# Designing a minibinder against a bacterial hotdog fold thioesterase

The target, a bacterial hotdog fold thioesterase: MNPKTINEFLRQSMPSAGDMDITCTEVDANRAVVHWEYGPRWLRPGNYISGPLLMTMADTALYCAVFGNLDRIEPMAVTSELATHFLRPAVDSGVTATATLIEVTGRRAYGEVRMVLDTNQILVAHATGTYILPK

The starting design, a 75-residue minibinder: DTDDELRKKIKELKSEGKKPFIVFKKNSGELVYQLEEYKDFDYEDGMTFSFIDLVIDGDIYSIFYASPNEEALNQ

The site centered on an exposed target strand, Val78 to Phe86, beside a helix bearing Met55 and Asp59. The binder's third strand paired with it through backbone hydrogen bonds from Phe49, Phe51 and Asp53. On one flank, the binder's loop at positions 40 to 43 approached target Arg44, Pro52 and Pro89. On the other, binder Val55 and Ile60 covered target Met76 and Val78, while binder Lys26 formed a salt bridge with target Asp59.

All structures and effects on binding here are a prediction model's estimates, not measurements. Each round made replacements in the best binder so far, the template, and was judged against it.

1. Modeling suggested that, upon Y43F, the binder retained about the same affinity. Its Tyr43 had rested along the target from Phe86 to Pro89, whereas Phe43 only grazed target Tyr48. Losing the hydroxyl and those contacts cost little, so this loop residue was probably not an anchor. The starting design remained the template.

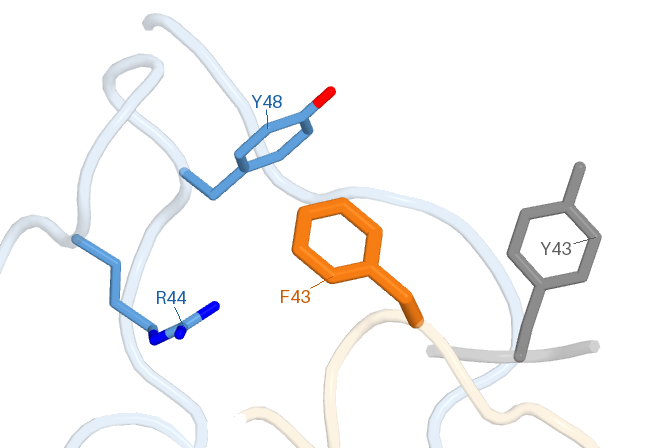
Y43F near target Arg44 and Tyr48, with the old binder laid onto the new pose; in close-ups the old side chain is gray, the new one orange and target residues blue. The close-ups each come from a single predicted structure, whose polar contacts are dashed; the text counts only contacts that most of the models share.

2. When F51Y+I60K was applied, predicted binding weakened greatly, and the binder could not be placed reliably. Its Phe51 had lain against target Asp59, Thr79 and Leu82, and its Ile60 against target Met76 and Val78. A hydroxyl and a charge both resist burial, so either replacement could have been responsible.

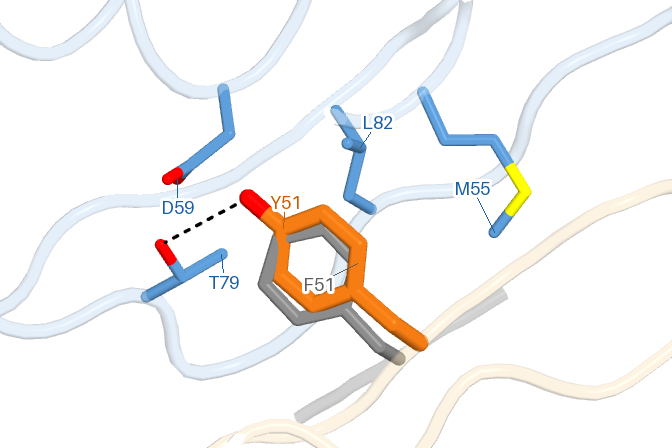
F51Y with target Met55, Asp59, Thr79 and Leu82.

3. With F41Y, the modeled complex stayed about as strong as before. Binder Phe41 had covered target Gly51, Pro52, Met55 and Phe86, while Tyr41 merely brushed target Arg44. The contacts did not explain why leaving that hydrophobic patch was tolerated. The template was unchanged.

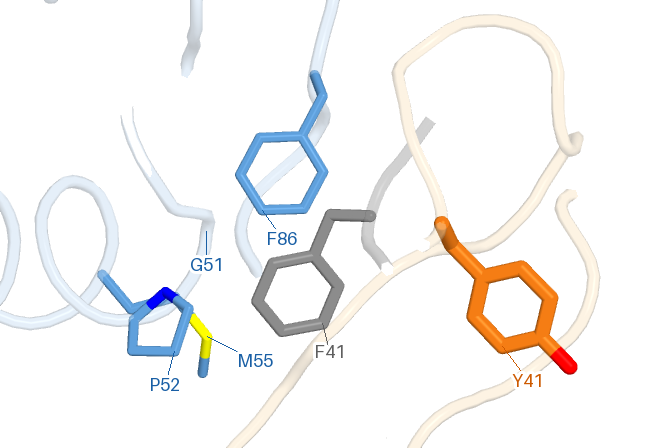
F41Y with target Gly51, Pro52, Met55 and Phe86.

4. In the presence of D42G, predicted binding appeared enhanced. Binder Asp42 had made no lasting contact, and Gly42 barely reached target Phe86, so a direct interaction was an unlikely cause. Glycine removes a charge and permits backbone angles that other residues disfavor, which may have helped the loop settle. Neighboring Phe41 now made a backbone hydrogen bond with target Gly51. This design became the template.

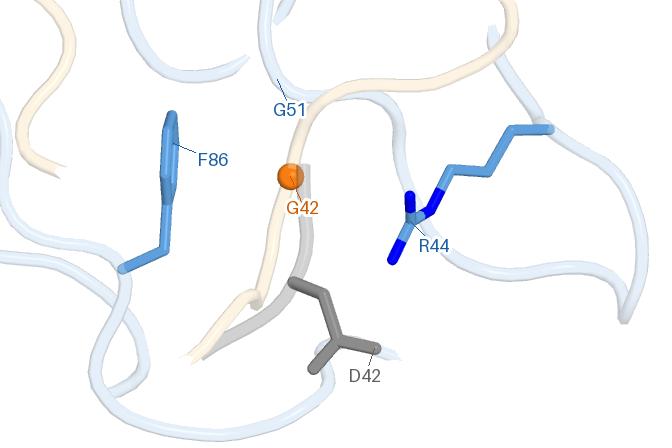
D42G with target Arg44, Gly51 and Phe86, the old binder laid onto the new pose.

5. Incorporating F51Y+F64Y was predicted to reduce affinity sharply, leaving no dependable binding mode. Both binder phenylalanines had touched target Met55 in the template. Adding hydroxyls around that nonpolar side chain plausibly spoiled the fit, though the round could not apportion the blame.

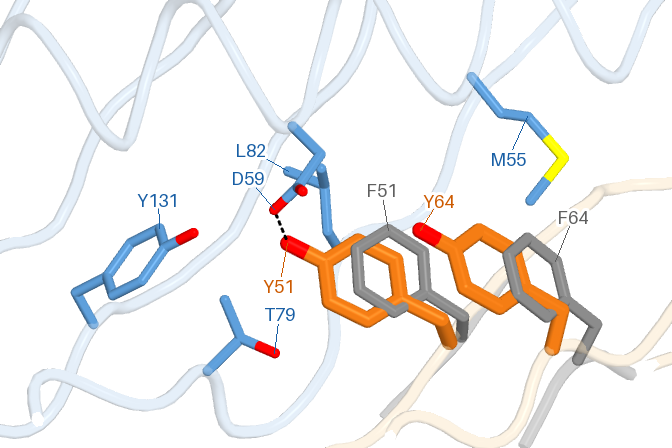
F51Y+F64Y with target Met55, Asp59, Thr79, Leu82 and Tyr131.

6. Modeling suggested that, upon F49A, the binder lost affinity. Like Phe49, its Ala49 touched target Met55 and Phe86 and paired with the backbone of Thr84. Elsewhere, binder Glu44 met target Tyr48, and binder Asp40 left target Arg44. A methyl group fills far less space than a ring, so with its neighbors unchanged the packing was presumably looser.

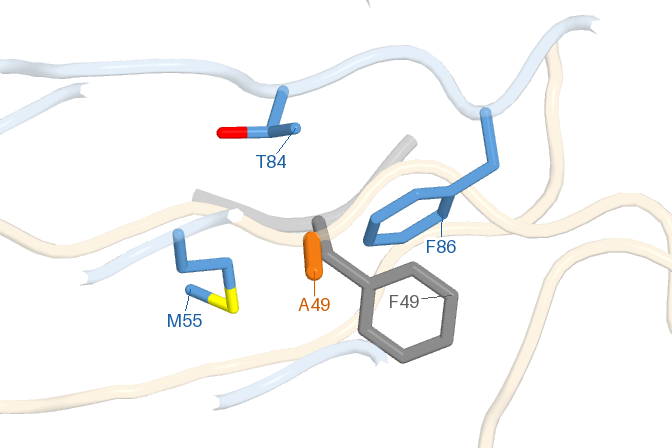
F49A with target Met55, Thr84 and Phe86.

7. When F51Y was applied alone, modeled binding weakened. Binder Tyr51 kept the backbone pairing with target Leu82 and gained a hydrogen bond to Asp59, but it lost Met55, and binder Ile52 slipped off target Glu81. The new bond apparently did not repay burying a hydroxyl and disturbing the packing. The loss was milder than in rounds 2 and 5, suggesting that the accompanying replacements had added harm.

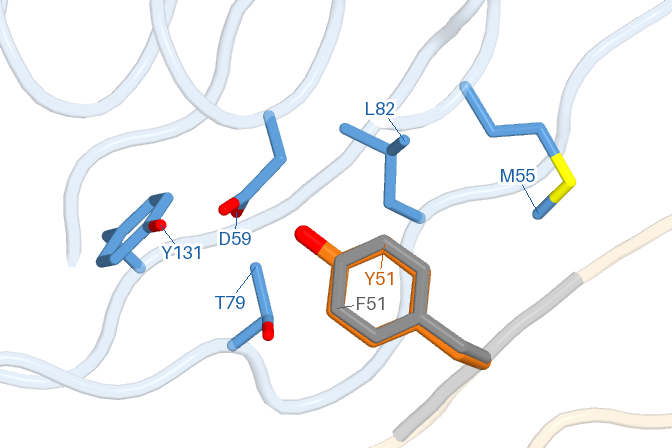
F51Y with target Met55, Asp59, Thr79, Leu82 and Tyr131.

8. Owing to F41S+F51Y, the predicted complex weakened severely and had no trustworthy arrangement. Serine could hardly have covered target Pro52, Met55 and Phe86 as binder Phe41 had. Since F51Y alone was less damaging, removing that ring probably compounded the trouble, at least when position 51 was already compromised.

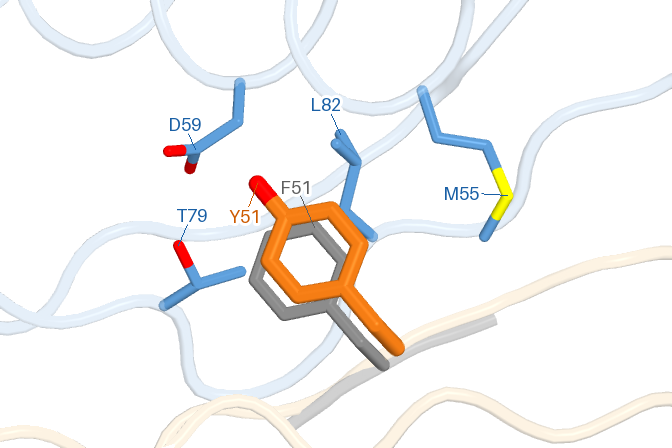
F51Y with target Met55, Asp59, Thr79 and Leu82.

9. In the presence of D40N+F41L, computed binding appeared diminished. Binder Asp40 had leaned on target Arg44; Asn40 made a backbone hydrogen bond to it and touched Pro45. Binder Leu41 kept the backbone bond to target Gly51 but gave up the hydrophobic patch. Tyr41 had left that patch without penalty, so the lost packing was not a sufficient explanation, and Asn40 may have contributed.

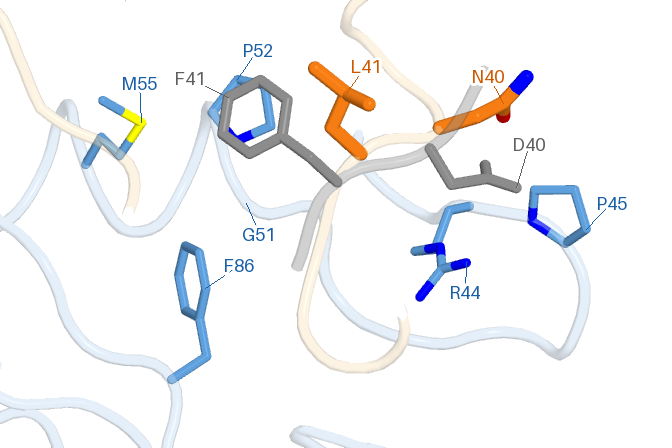
D40N+F41L with target Arg44, Pro45, Gly51, Pro52, Met55 and Phe86.

10. Incorporating D40N+D53E was expected to reduce affinity. Binder Asn40 this time only skimmed target Arg44 and Pro45. Binder Glu53 preserved the hydrogen bonds that Asp53 had made with target Thr79, but lost Val78, and its longer side chain brought a carboxylate close to target Asp59. Repulsion was a plausible cause, although the replacements were not separated.

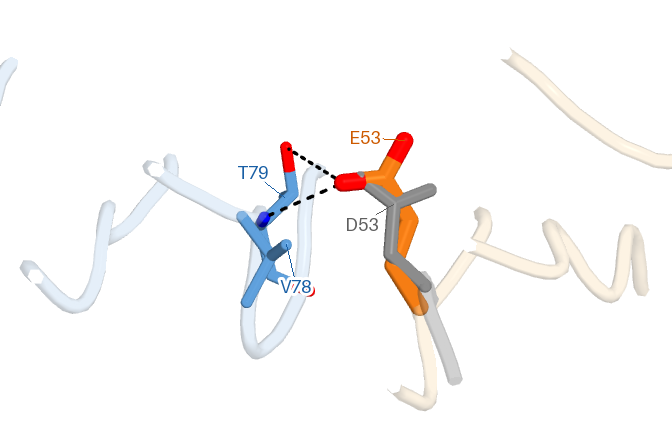
D53E with target Val78 and Thr79.

11. Modeling suggested that, upon D40N+I60A, the binder lost much of its affinity, and no convincing complex emerged. Alanine would have left target Met76 and Val78 less covered than binder Ile60 had. D40N had accompanied milder losses before, which cast suspicion on I60A without isolating it.

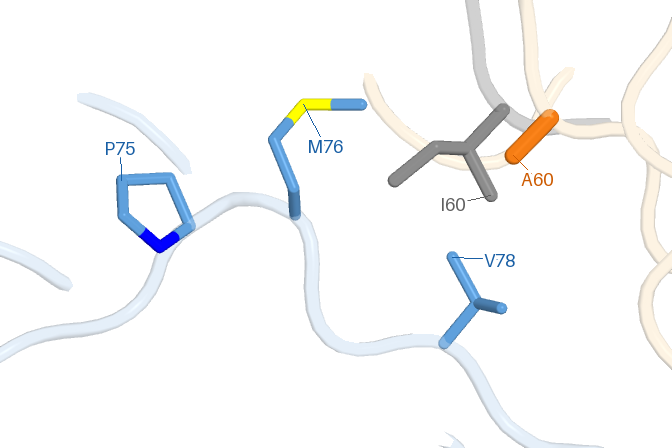
I60A with target Pro75, Met76 and Val78.

12. When N27T+D53E was applied, predicted binding weakened. Binder Thr27, like Asn27, hovered at the edge of target Ser13 and Pro15. Binder Glu53 again lost target Val78 and approached Asp59. Binder Tyr43 gained contact with target Arg44 and a hydrogen bond to the backbone of Ile49, but these did not compensate. Seeing the same result with a different partner strengthened the case against Glu53.

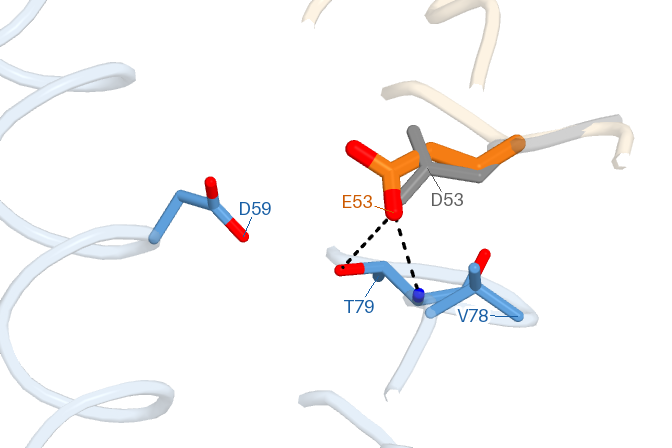
D53E with target Asp59, Val78 and Thr79.

13. Owing to D53F, the modeled complex weakened drastically, and the binder's position became uncertain. Its Asp53 had sat against target Val78 and hydrogen-bonded with both the backbone and side chain of Thr79. A phenyl ring offers no hydrogen-bonding groups and was probably too bulky for this end of the strand pairing.

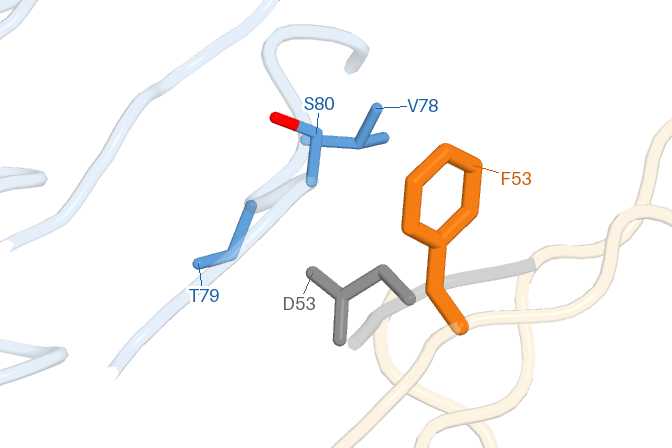
D53F with target Val78, Thr79 and Ser80.

14. In the presence of D53S+F64L, predicted binding appeared diminished. Binder Ser53 still hydrogen-bonded to the backbone of target Thr79 but lacked the aspartate's other interactions. Binder Leu64 no longer reached target Met55. Binder Phe49 also lost Met55, and binder Ile60 lost target Met76, so the smaller side chains seemed to loosen the interface beyond their own positions.

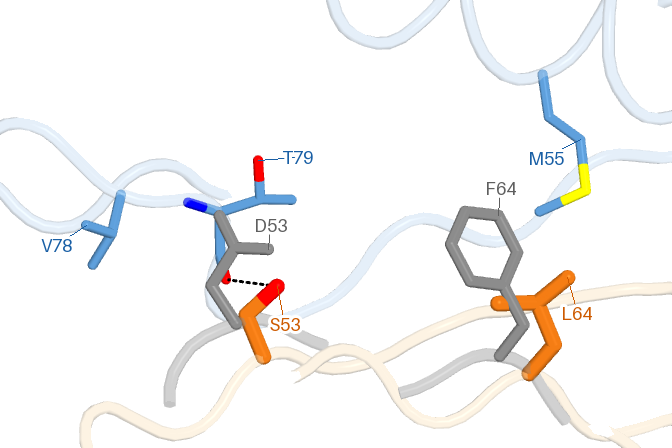
D53S+F64L with target Met55, Val78 and Thr79.

15. Incorporating D40K was predicted to reduce affinity. Binder Asp40 had rested against target Arg44, which Lys40 scarcely reached. A positive charge is a poor neighbor for arginine, but the aspartate had formed no salt bridge there, so any electrostatic effect was probably loose and dependent on the loop's position.

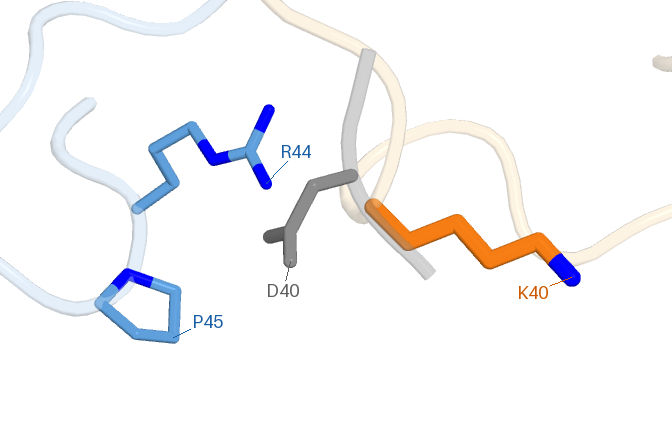
D40K with target Arg44 and Pro45.

16. Modeling suggested that, upon S28W, the binder lost affinity. Its Ser28 had grazed target Pro15, and Trp28 found no steady partner. The large ring thus added no interface; it may have disturbed the loop, but the contacts gave no clear reason for the loss.

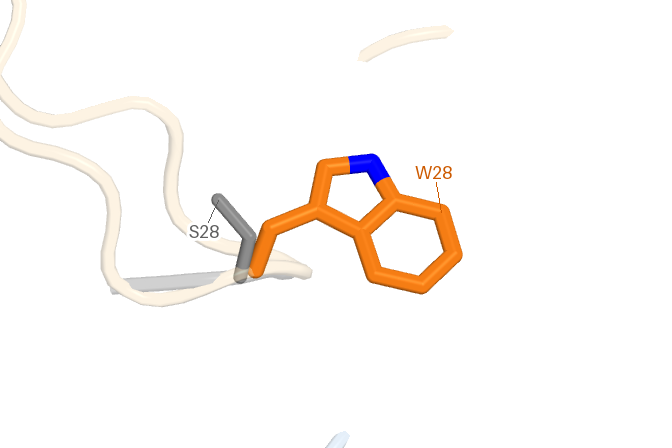
S28W with the old binder laid onto the new pose and no target residue near enough to draw.

17. When F49A+F51I was applied, predicted binding strengthened. Binder Ala49 kept the contacts of Phe49. Binder Ile51 retained target Met55, Asp59 and the backbone pairing with Leu82, though it no longer leaned on Thr79 or Leu82. Binder Phe21 and Ile22 now reached target Met55 and Pro52, respectively, while binder Asp40, Ser50 and Ile52 lost contacts. Removing both rings may have let the binder's sheet settle closer to the target helix, and β-branched isoleucine suits a strand. F49A alone had hurt this same template, so the gain required Ile51, either by itself or in partnership with Ala49. This design became the template.

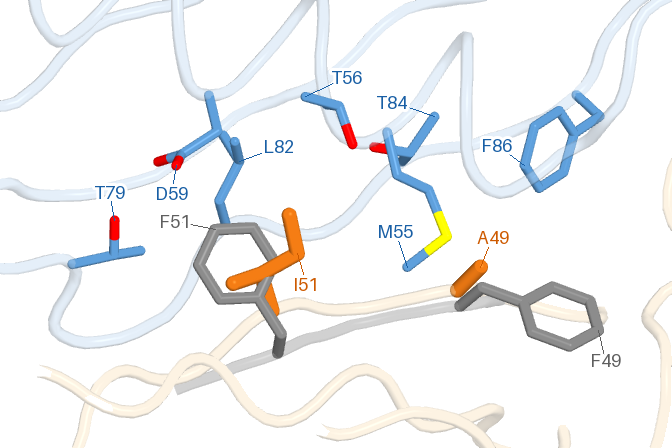
F49A+F51I with target Met55, Thr56, Asp59, Thr79, Leu82, Thr84 and Phe86.

18. With D40K+I60V, the modeled complex stayed about as strong as before. Binder Val60 covered target Met76 and Val78 as Ile60 had, and binder Tyr43 traded target Tyr48 for Leu87. Binder Asp40 was by now only brushing target Arg44, as was Lys40, which may explain why the charge reversal carried no evident cost here. The template was kept.

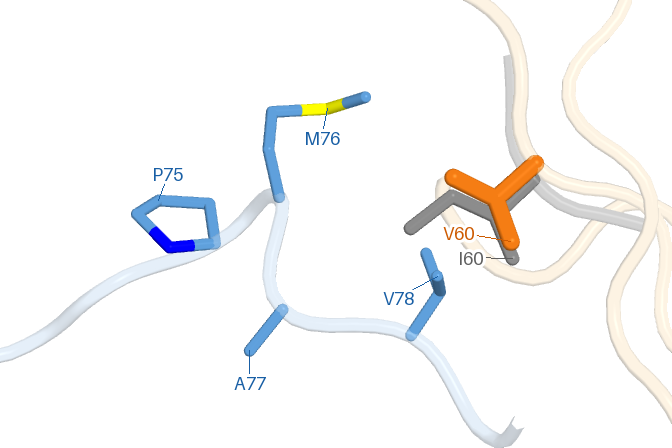
I60V with target Pro75, Met76, Ala77 and Val78.

19. In the presence of N27H+D45E, predicted binding appeared enhanced. Binder Asn27 had only skimmed target Ser13 and Pro15. His27 hydrogen-bonded to target Tyr63 and the backbones of Ser13 and Pro75, and lay against Tyr63 and Pro75. Binder Lys26 also gained contact with Tyr63, and binder Asp40 a backbone hydrogen bond to target Arg44. In exchange, binder Ile22 and Val55 left target Pro52 and Met76, and binder Asp53 lost its bond to the side chain of target Thr79. Neither Asp45 nor Glu45 of the binder engaged the target, so histidine, a ring that both packs and hydrogen-bonds, was the likelier contributor, though it was not tested alone. Both replacements were kept.

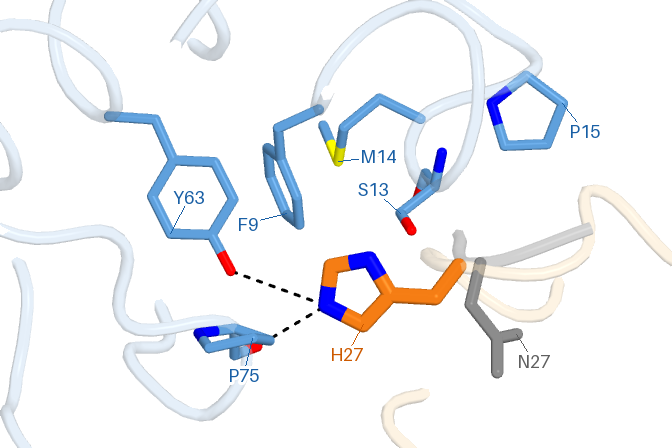
N27H with target Phe9, Ser13, Met14, Pro15, Tyr63 and Pro75.

The best design overall came from round 19 and carried N27H+D42G+D45E+F49A+F51I. It had a confidently modeled interface and was predicted to bind far better than the starting design.

Its sequence: DTDDELRKKIKELKSEGKKPFIVFKKHSGELVYQLEEYKDFGYEEGMTASIIDLVIDGDIYSIFYASPNEEALNQ

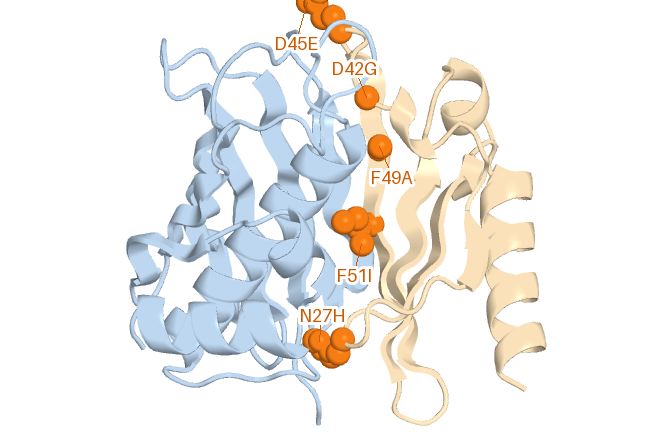
The final complex, with the target pale blue, the binder pale orange and the side chains that differ from the start as orange spheres.

For this target, the predictions favored a binder strand paired along target Thr79 to Phe86, through binder positions 47, 49, 51 and 53, with nonpolar side chains around target Met55. Ile51 with Ala49 did best, alongside Phe21 and Phe64. Tyrosine at 51 was disfavored despite its extra hydrogen bond, as was Ala49 while Phe51 remained.

At binder position 53, the predictions favored aspartate, short and polar, against target Thr79. Phenylalanine did very poorly, and designs with glutamate or serine also fell behind. Position 60 appeared to need a branched hydrophobic residue, isoleucine or valine, over target Met76 and Val78; designs with lysine or alanine there fared very badly, though neither was tried alone.

In the binder's loops, the predictions favored glycine at 42 and a design with His27 reaching target Ser13, Tyr63 and Pro75, next to the unchanged salt bridge from Lys26 to target Asp59. Positions 41 and 43 tolerated exchange between phenylalanine and tyrosine. Designs with smaller residues at 41 or tryptophan at 28 were disfavored, as was lysine at 40 while that position still rested against target Arg44.